The target is the phosphocarrier protein HPr from Bacillota.

Target sequence: MNNMNKMKIRLNATADVQEFVRAAEKCDFDIDIQYDSTIVDAKSILGIFSLGLAKIFTVNCHGENAEFVDAIQKFAVA

Starting antibody Fv, numbered sequentially along each chain: VH: QVQLVQSGAEVKKPGASVKVSCKAFGYTSTNYEMHWVRQAPGQGLEWVGWILFSDGRTNYAQKFQGRVTMTRDTSISTAYMELSRLRSDDTAVYYCARQDLNRPGAFIWGQGTMVTVSS VL: DIQMTQSPSSVSASVGDRVTIACRASESVDKILNWYQQRPGKAPQLLIYAASTLASGVPSRFSGSGSGTDFTLTINSLQPEDFATYYCQQMYDTEPTFGGGTKLEIK

Predicted structure:
Amino acid sequence: MNNMNKMKIRLNATADVQEFVRAAEKCDFDIDIQYDSTIVDAKSILGIFSLGLAKIFTVNCHGENAEFVDAIQKFAVA
Amino acid sequence: QVQLVQSGAEVKKPGASVKVSCKAFGYTSTNYEMHWVRQAPGQGLEWVGWILFSDGRTNYAQKFQGRVTMTRDTSISTAYMELSRLRSDDTAVYYCARQDLNRPGAFIWGQGTMVTVSS
Amino acid sequence: DIQMTQSPSSVSASVGDRVTIACRASESVDKILNWYQQRPGKAPQLLIYAASTLASGVPSRFSGSGSGTDFTLTINSLQPEDFATYYCQQMYDTEPTFGGGTKLEIK
């Protein structure tokens, strides 16, 4: 069973961030992205840019969307 | 503080190639794109492409596909842009630019490299 | 790609004047819009990022506004050092694009 509430991802390029945000924007629920103690809106491209590239982020979904999970699996880390 | 220093001016004939270098100082990570932007005399800014310093992945503007090659050498913190089959309308200042993580979505710019293509 | 249209292409003004420069995107770029100042023979320098956030060290007479497709840069009480060319840039798309530039000239 896939747990969509918390996922770990890495975004290595600006294009990865742009693709991730585009996928998150299609969801009708809030999505948080966290690095260390900093939490930003996953739908905020500037927020994610401020966290930096190639970090391991925790994605916290406040809902479920299988298309979103499929779209971001390429960024998933173990 | 990150600083970008580029190689010196070049004069080339049509049909030749040019390779411009951009050395980064004061940076502590390889996980940034290095962008290249050019500006013909009296003209605006035109994006050429980027290279991700850590793994060498590139993205080129369609106009330059097949003529531009971007590379990097992580051991000396240097990115390169090579433009082949030069023509007179490639005459421009070529800038390297790196994303400024303190000001997200913005660039830190090198000083520019003038490339002149004349017969 | 996302086209950026900047207007006017040039403007003549006097020291002390207020100048407004417009930038329009062909599709929404949210607030991912930067403004640069470029003096002759120099690389562009960042003035404003995220549409309205002033870069460190930039005088408060500069301000930016807008989101989506329509953006403005305003310079209040123009100073001699402000006569330069100004560019907007979007970085919403994977290919960043620039406006055509606005040359601010002394009247």

All the structures and effects on binding described here are computed predictions, not laboratory measurements.

## VL Ile32Leu

VL Ile32, in CDR-L1, rests against Ile45 and Leu46 on an HPr helix. With leucine in its place, predicted affinity is essentially unchanged, and the starting design remains the parent. Leucine keeps both contacts and also reaches HPr Phe49, so this hydrophobic patch seems to accept either aliphatic shape.

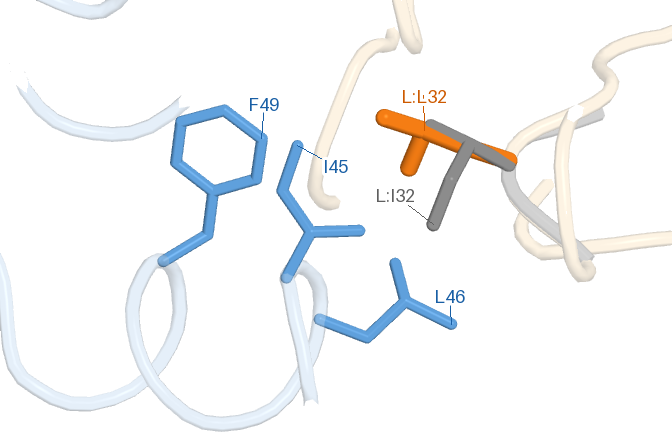
VL Ile32Leu, with the old side chain in gray, the new one in orange, and HPr Ile45, Leu46 and Phe49 in blue. Here and below, any dashes link polar atoms that lie close in one sampled model; some don't hold up in repeat predictions, and the text doesn't count them.

## VH Gln99Phe

In CDR-H3, VH Gln99 hydrogen-bonds to HPr Thr14. The phenylalanine mutant is about as likely to bind as the parent, by the model, and is not kept. Its ring lies against HPr Thr14 and Phe49, and that packing may just repay the lost hydrogen bond.

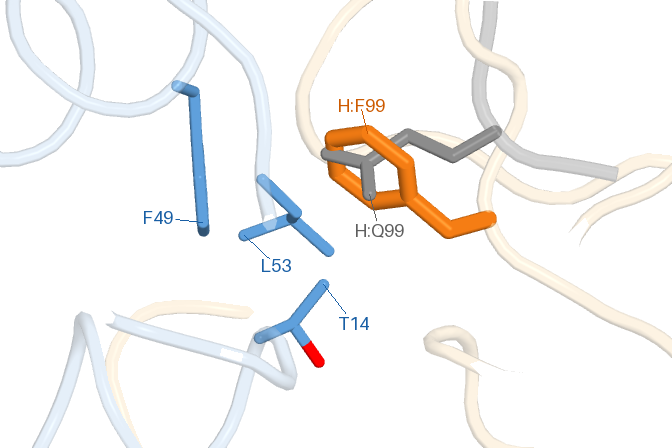
VH Gln99Phe with HPr Thr14, Phe49 and Leu53.

## VH Gln99Leu and VL Pro96Tyr

Here VH Gln99, the partner of HPr Thr14, becomes leucine, while VL Pro96 in CDR-L3, which has no consistent target contact, becomes tyrosine. The pair is predicted to stabilize the complex, and this mutant becomes the parent.

VH Leu99 only grazes HPr Thr14, but VL Tyr96 hydrogen-bonds to HPr Thr14 and Gln18 and packs against the latter. Elsewhere, VH Asn31 and the VH Leu101 backbone gain hydrogen bonds to the HPr Leu53 backbone, and VH Trp50 meets HPr Ala13. VH Pro104 loses its packing on HPr Phe49, as does VL Thr94 on HPr Gln18. Tyrosine plausibly helps by reaching polar groups that proline cannot, though this mutant does not separate the two mutations.

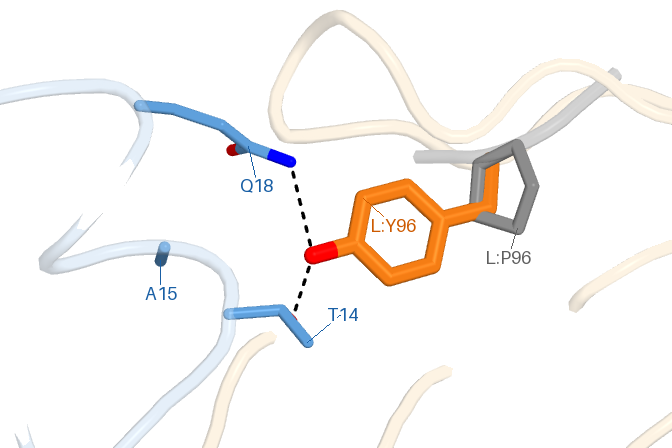
VL Pro96Tyr with HPr Thr14, Ala15 and Gln18.

## VL Asp93Lys and VL Tyr96His

Both mutations lie in CDR-L3, where VL Asp93 hydrogen-bonds to HPr Gln18 through its backbone and VL Tyr96 bridges HPr Thr14 and Gln18. Predicted affinity is much lower, so the parent stands.

The backbone bond survives with lysine, but histidine hardly reaches either of the tyrosine's partners. VH Leu52 also comes off HPr Ala13, and VL Tyr92 loses its backbone bond to HPr Arg22. The broken bridge is a likely cost, and the charge reversal may add to it.

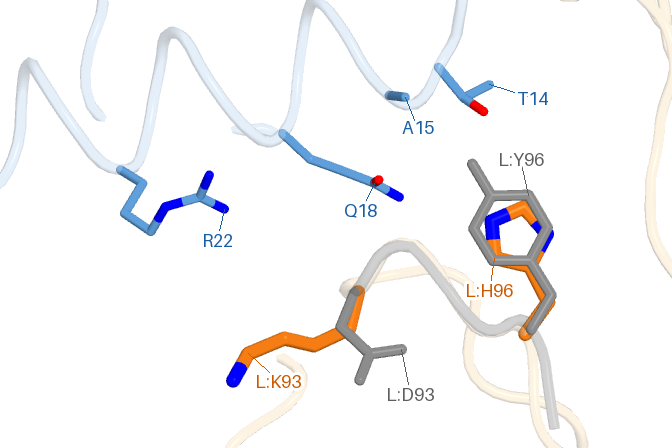
VL Asp93Lys and Tyr96His with HPr Thr14, Ala15, Gln18 and Arg22.

## VL Tyr92Trp

VL Tyr92, in CDR-L3, leans on HPr Ile45 and makes a backbone hydrogen bond to HPr Arg22. Tryptophan here is predicted to destabilize the complex and is dropped. Both interactions persist, so the contacts do not explain the loss.

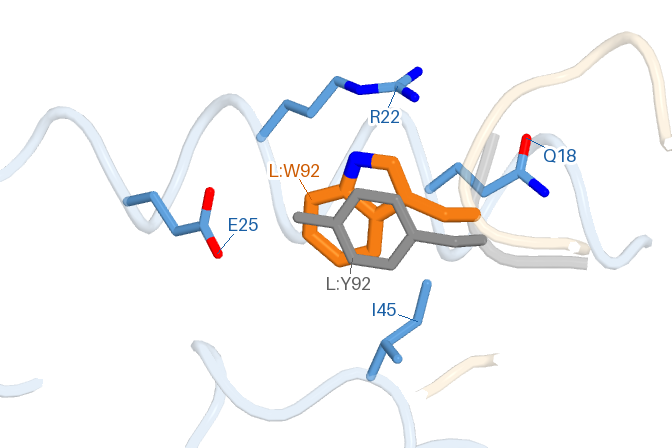
VL Tyr92Trp with HPr Gln18, Arg22, Glu25 and Ile45.

## VH Glu33His

VH Glu33, in CDR-H1, sits against HPr Thr14 and hydrogen-bonds to both its backbone and its side chain. By the model, the histidine mutant is far less likely to bind, and it is discarded. It cannot be placed reliably on HPr. A carboxylate can accept bonds from a backbone amide and a hydroxyl together, an arrangement that an imidazole probably cannot reproduce.

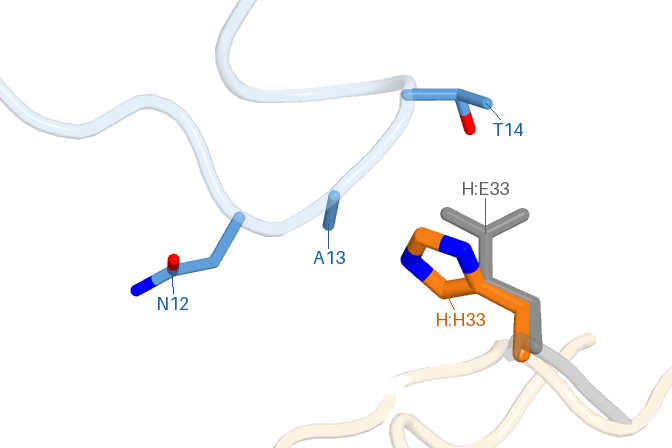
VH Glu33His laid onto the parent's pose, with HPr Asn12, Ala13 and Thr14.

## VL Asp93Glu

This mutation lengthens VL Asp93, whose backbone bonds to HPr Gln18, while preserving its charge. Predicted affinity stays about level, and the parent keeps aspartate. Glutamate makes the same bond, as one would expect of a main-chain contact.

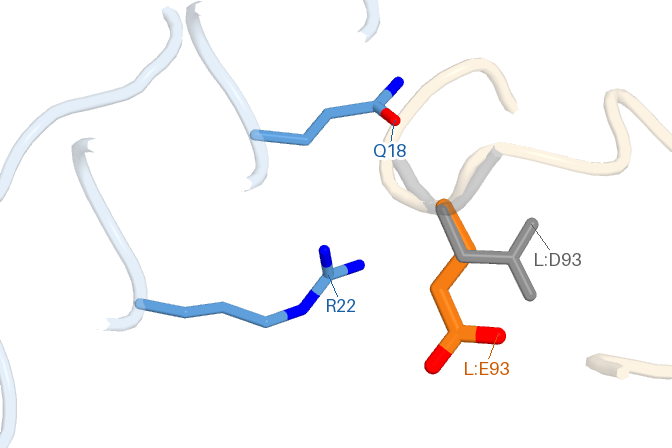
VL Asp93Glu with HPr Gln18 and Arg22.

## VH Pro104Leu

In the parent, VH Pro104 of CDR-H3 only brushes HPr Phe49. Predicted affinity is higher with leucine, which is carried forward. The new side chain packs against that phenyl ring, probably because it extends farther than proline and covers more of the hydrophobic surface.

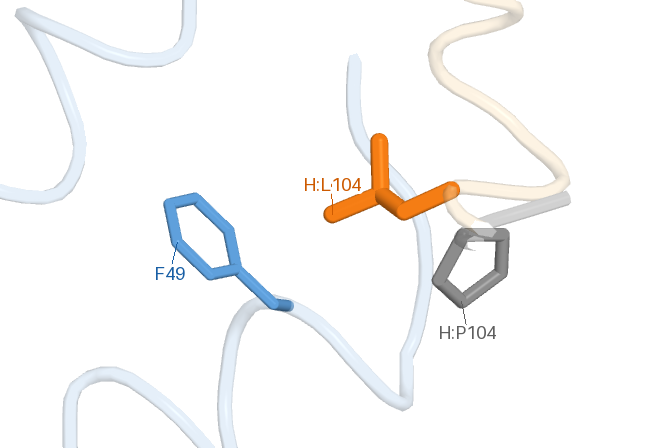
VH Pro104Leu with HPr Phe49.

## VL Tyr96His

VL Tyr96, still hydrogen-bonded to HPr Thr14 and Gln18, now changes to histidine on its own. The mutation is predicted to destabilize the complex, so tyrosine stays.

Histidine makes only glancing contact with those residues, and the backbone bond from VL Tyr92 moves from HPr Arg22 to Gln18. The shorter side chain apparently cannot reach as far as the phenolic hydroxyl. The larger loss in the earlier double mutant hints that VL Lys93 has its own cost, although the parents differ.

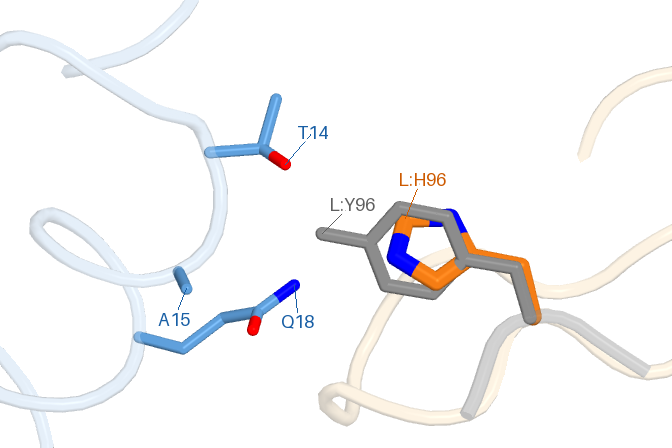
VL Tyr96His with HPr Thr14, Ala15 and Gln18.

## VL Ile32Phe

In the current parent, VL Ile32 touches HPr Ile45, Leu46 and Phe49. The model makes the phenylalanine mutant less likely to bind, and it is set aside.

The ring keeps HPr Ile45 and Phe49 but loses Leu46, which also trades its contact with VL Lys31 for one with VL Ala50. The backbone bond from VL Thr94 to HPr Gln18 disappears too. Since leucine is tolerated, the aromatic ring may simply be too bulky to fit without shifting its neighbors.

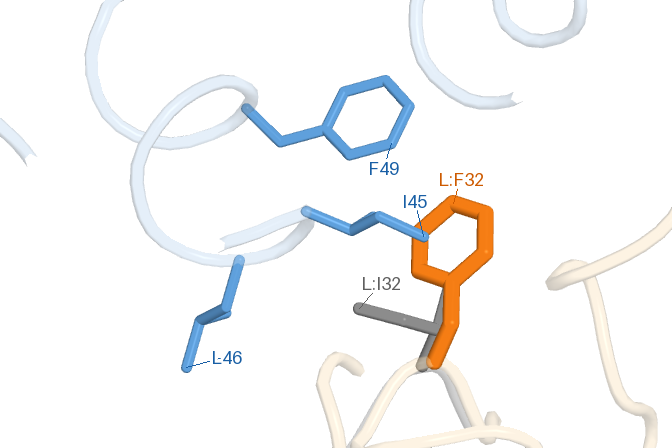
VL Ile32Phe with HPr Ile45, Leu46 and Phe49.

## VH Glu33Leu

Leucine replaces the VH Glu33 side chain that holds HPr Thr14 by its backbone and hydroxyl. Predicted affinity is far lower, and the parent is retained. No dependable binding pose emerges. Leucine's side chain cannot hydrogen-bond, which suggests that packing alone is not enough here.

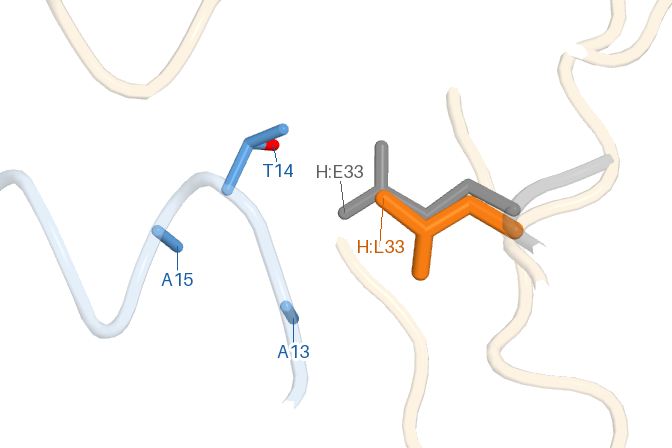
VH Glu33Leu laid onto the parent's pose, with HPr Ala13, Thr14 and Ala15.

## VH Trp50Leu and VH Arg57Glu

In CDR-H2, VH Trp50 covers HPr Ala13 and Ala15, and VH Arg57 forms a salt bridge with HPr Asp16. Changing both is predicted to destabilize the complex severely, and neither mutation is kept.

The pose is too uncertain to read contacts from. Leucine offers less surface than the indole, and glutamate would face a like charge on HPr Asp16, so either or both could be responsible.

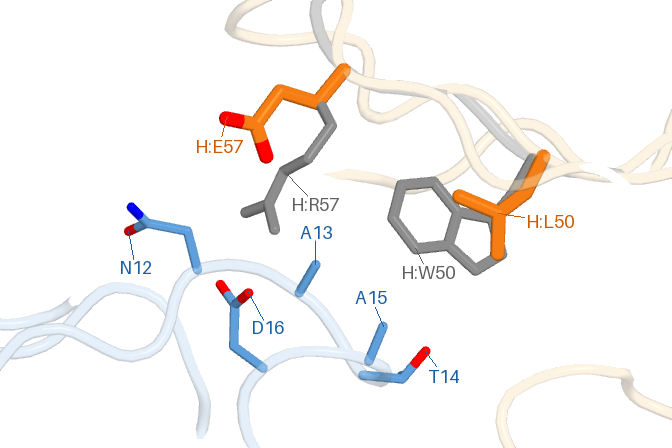
VH Trp50Leu and Arg57Glu with HPr Asn12 through Asp16.

## VH Trp50Ser

This time only VH Trp50 changes, giving up its indole over HPr Ala13 and Ala15 for a small polar side chain. The mutant is much less likely to bind, by the model, so tryptophan remains.

Serine finds no lasting contact. The hydrogen bonds from VH Asn31 to HPr Leu53 and from VL Asp93 to HPr Gln18 are lost, along with VL Ile32's packing on HPr Phe49. New contacts from VL Thr94 and Tyr96 to HPr Ala15, and from VL Ala50 to HPr Leu46, do not compensate. Alanines project so little that the binder probably needs a large side chain to meet them.

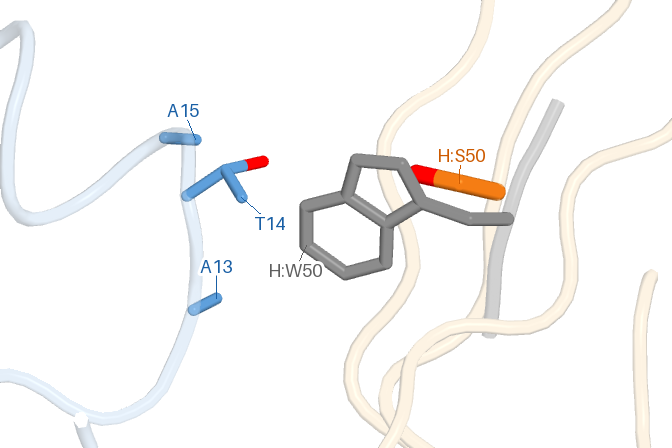
VH Trp50Ser with HPr Ala13, Thr14 and Ala15.

## VL Tyr92His

Histidine puts a smaller ring at VL Tyr92, which contacts HPr Ile45 and, through its backbone, HPr Arg22. The complex is predicted to be about as stable as before, and the parent is unchanged.

Histidine still lies against HPr Ile45 but lacks the backbone bond, while VL Ala50 picks up HPr Leu46. This position seems to tolerate a smaller ring more readily than a larger one.

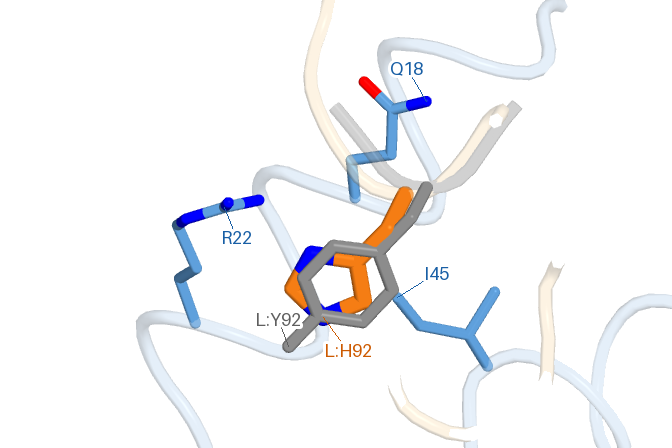
VL Tyr92His with HPr Gln18, Arg22 and Ile45.

## VH Glu33Gln

Glutamine keeps the shape of VH Glu33, the hydrogen-bonding partner of HPr Thr14, but removes its charge. The mutation is predicted to destabilize the complex greatly and is not adopted.

The Fv takes a different pose, with VH Gln33 bonded to the backbone of HPr Lys74. Taken with histidine and leucine, this suggests that the original pose depends on the carboxylate itself.

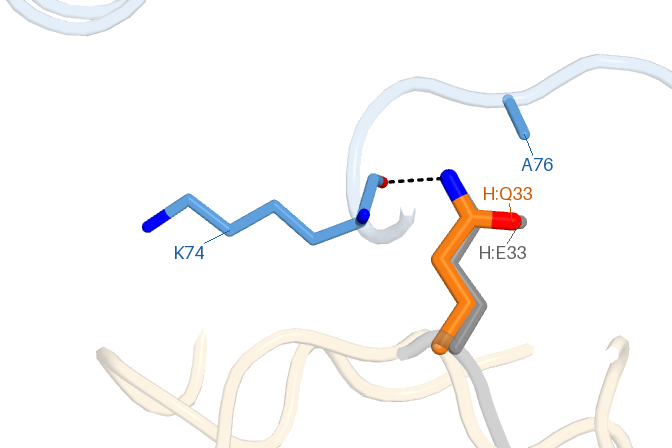
VH Glu33Gln with HPr Lys74 and Ala76, the parent laid onto the new pose.

## VH Leu52Phe and VL Tyr96Val

VH Leu52, in CDR-H2, rests on the HPr loop residues Asn12 and Ala13, while VL Tyr96 bonds to HPr Thr14 and Gln18. With both mutated, predicted affinity is much lower, and the parent stands.

Phenylalanine keeps the loop contacts, but valine has no stable hold on HPr. VH Asn31 and Leu101 lose their bonds to the HPr Leu53 backbone, and VL Lys31 leaves HPr Leu46. VH Asn31, Glu33 and Leu104 gain packing on HPr Ala54, Ala13 and Leu46, respectively. Losing the tyrosine's bonds is a likely cause, though the larger ring at VH 52 may contribute.

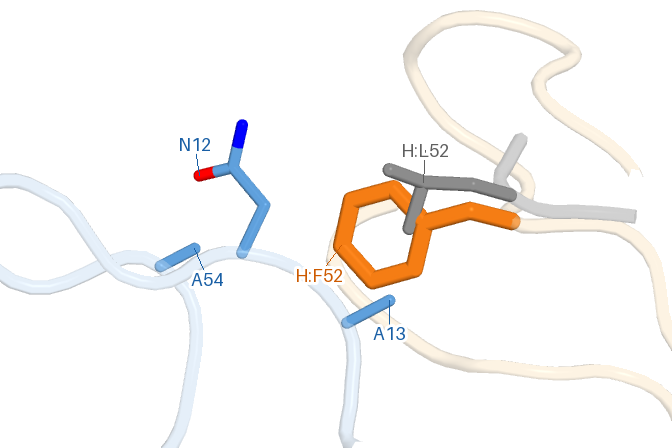
VH Leu52Phe with HPr Asn12, Ala13 and Ala54.

## VH Leu104Val

VH Leu104, which lies against HPr Phe49, is shortened to valine. By the model, this mutant is more likely to bind, and it becomes the parent.

Valine touches both Phe49 and Leu53 of HPr, although VL Ile32 loses its contact with the former. A compact, beta-branched side chain may fit between the two hydrophobic residues better than either leucine or proline.

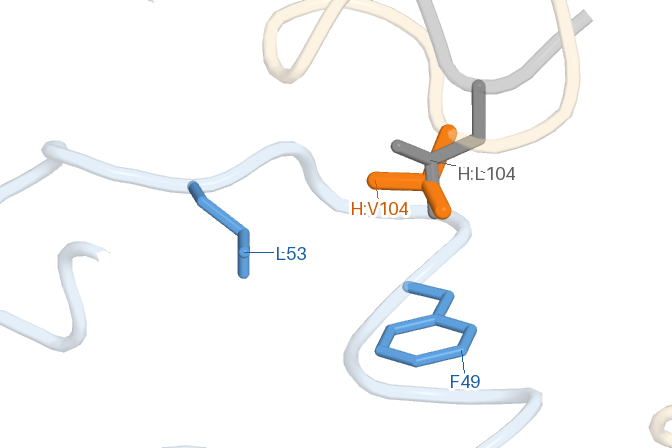
VH Leu104Val with HPr Phe49 and Leu53.

## VL Met91Val

VL Met91, in CDR-L3, hydrogen-bonds to HPr Gln18 through its backbone. Valine gives a far lower predicted affinity, so methionine is retained.

That bond persists, and VL Asp93 gains a salt bridge to HPr Arg22. However, VL Tyr92 stops packing against that arginine, and VL Thr94 loses its backbone bond to HPr Gln18. These changes do not readily explain so large a loss; branching close to the backbone may disturb the loop.

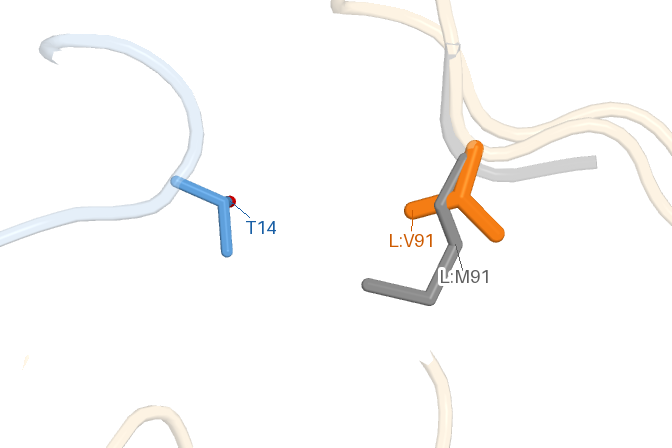
VL Met91Val with HPr Thr14.

## The final design

The best design is the VH Leu104Val mutant. Relative to the start it carries VH Gln99Leu, VH Pro104Val and VL Pro96Tyr, and its predicted affinity is much higher, with a confidently modelled interface.

Final sequence: VH: QVQLVQSGAEVKKPGASVKVSCKAFGYTSTNYEMHWVRQAPGQGLEWVGWILFSDGRTNYAQKFQGRVTMTRDTSISTAYMELSRLRSDDTAVYYCARLDLNRVGAFIWGQGTMVTVSS VL: DIQMTQSPSSVSASVGDRVTIACRASESVDKILNWYQQRPGKAPQLLIYAASTLASGVPSRFSGSGSGTDFTLTINSLQPEDFATYYCQQMYDTEYTFGGGTKLEIK

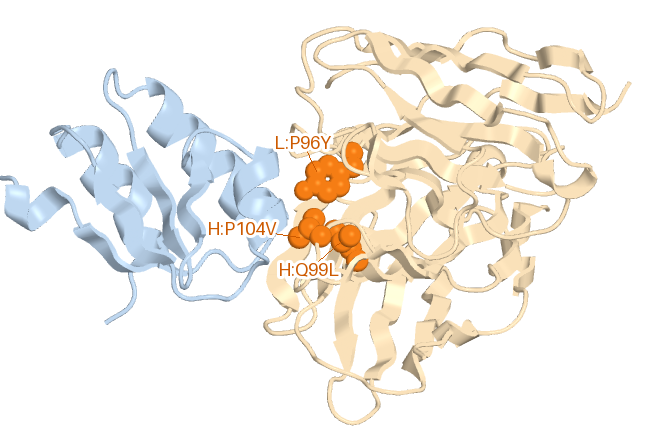
The final complex, with HPr in pale blue, the Fv in pale orange and the side chains that differ from the start as orange spheres.

## What HPr wants from a binder

The predictions favor specific hydrogen bonds to the helix bearing HPr Thr14 and Gln18. These come from glutamate at VH 33, tyrosine at VL 96 and the CDR-L3 backbone, where methionine is preferred to valine at VL 91. Beside them, VH 50 calls for a broad side chain such as tryptophan. VH Arg57 pairs with HPr Asp16, though its contribution is never tested alone.

On the hydrophobic patch of HPr Ile45, Leu46, Phe49 and Leu53, the model favors modest aliphatic side chains: valine at VH 104, and isoleucine or leucine at VL 32. There is some latitude at VH 99, at VL 92 for tyrosine or histidine, and at VL 93 for either acidic residue. The predictions argue against replacing the VH 33 carboxylate, shrinking VH Trp50 or VL Tyr96, or introducing bulkier aromatic side chains at VL 32 and VL 92.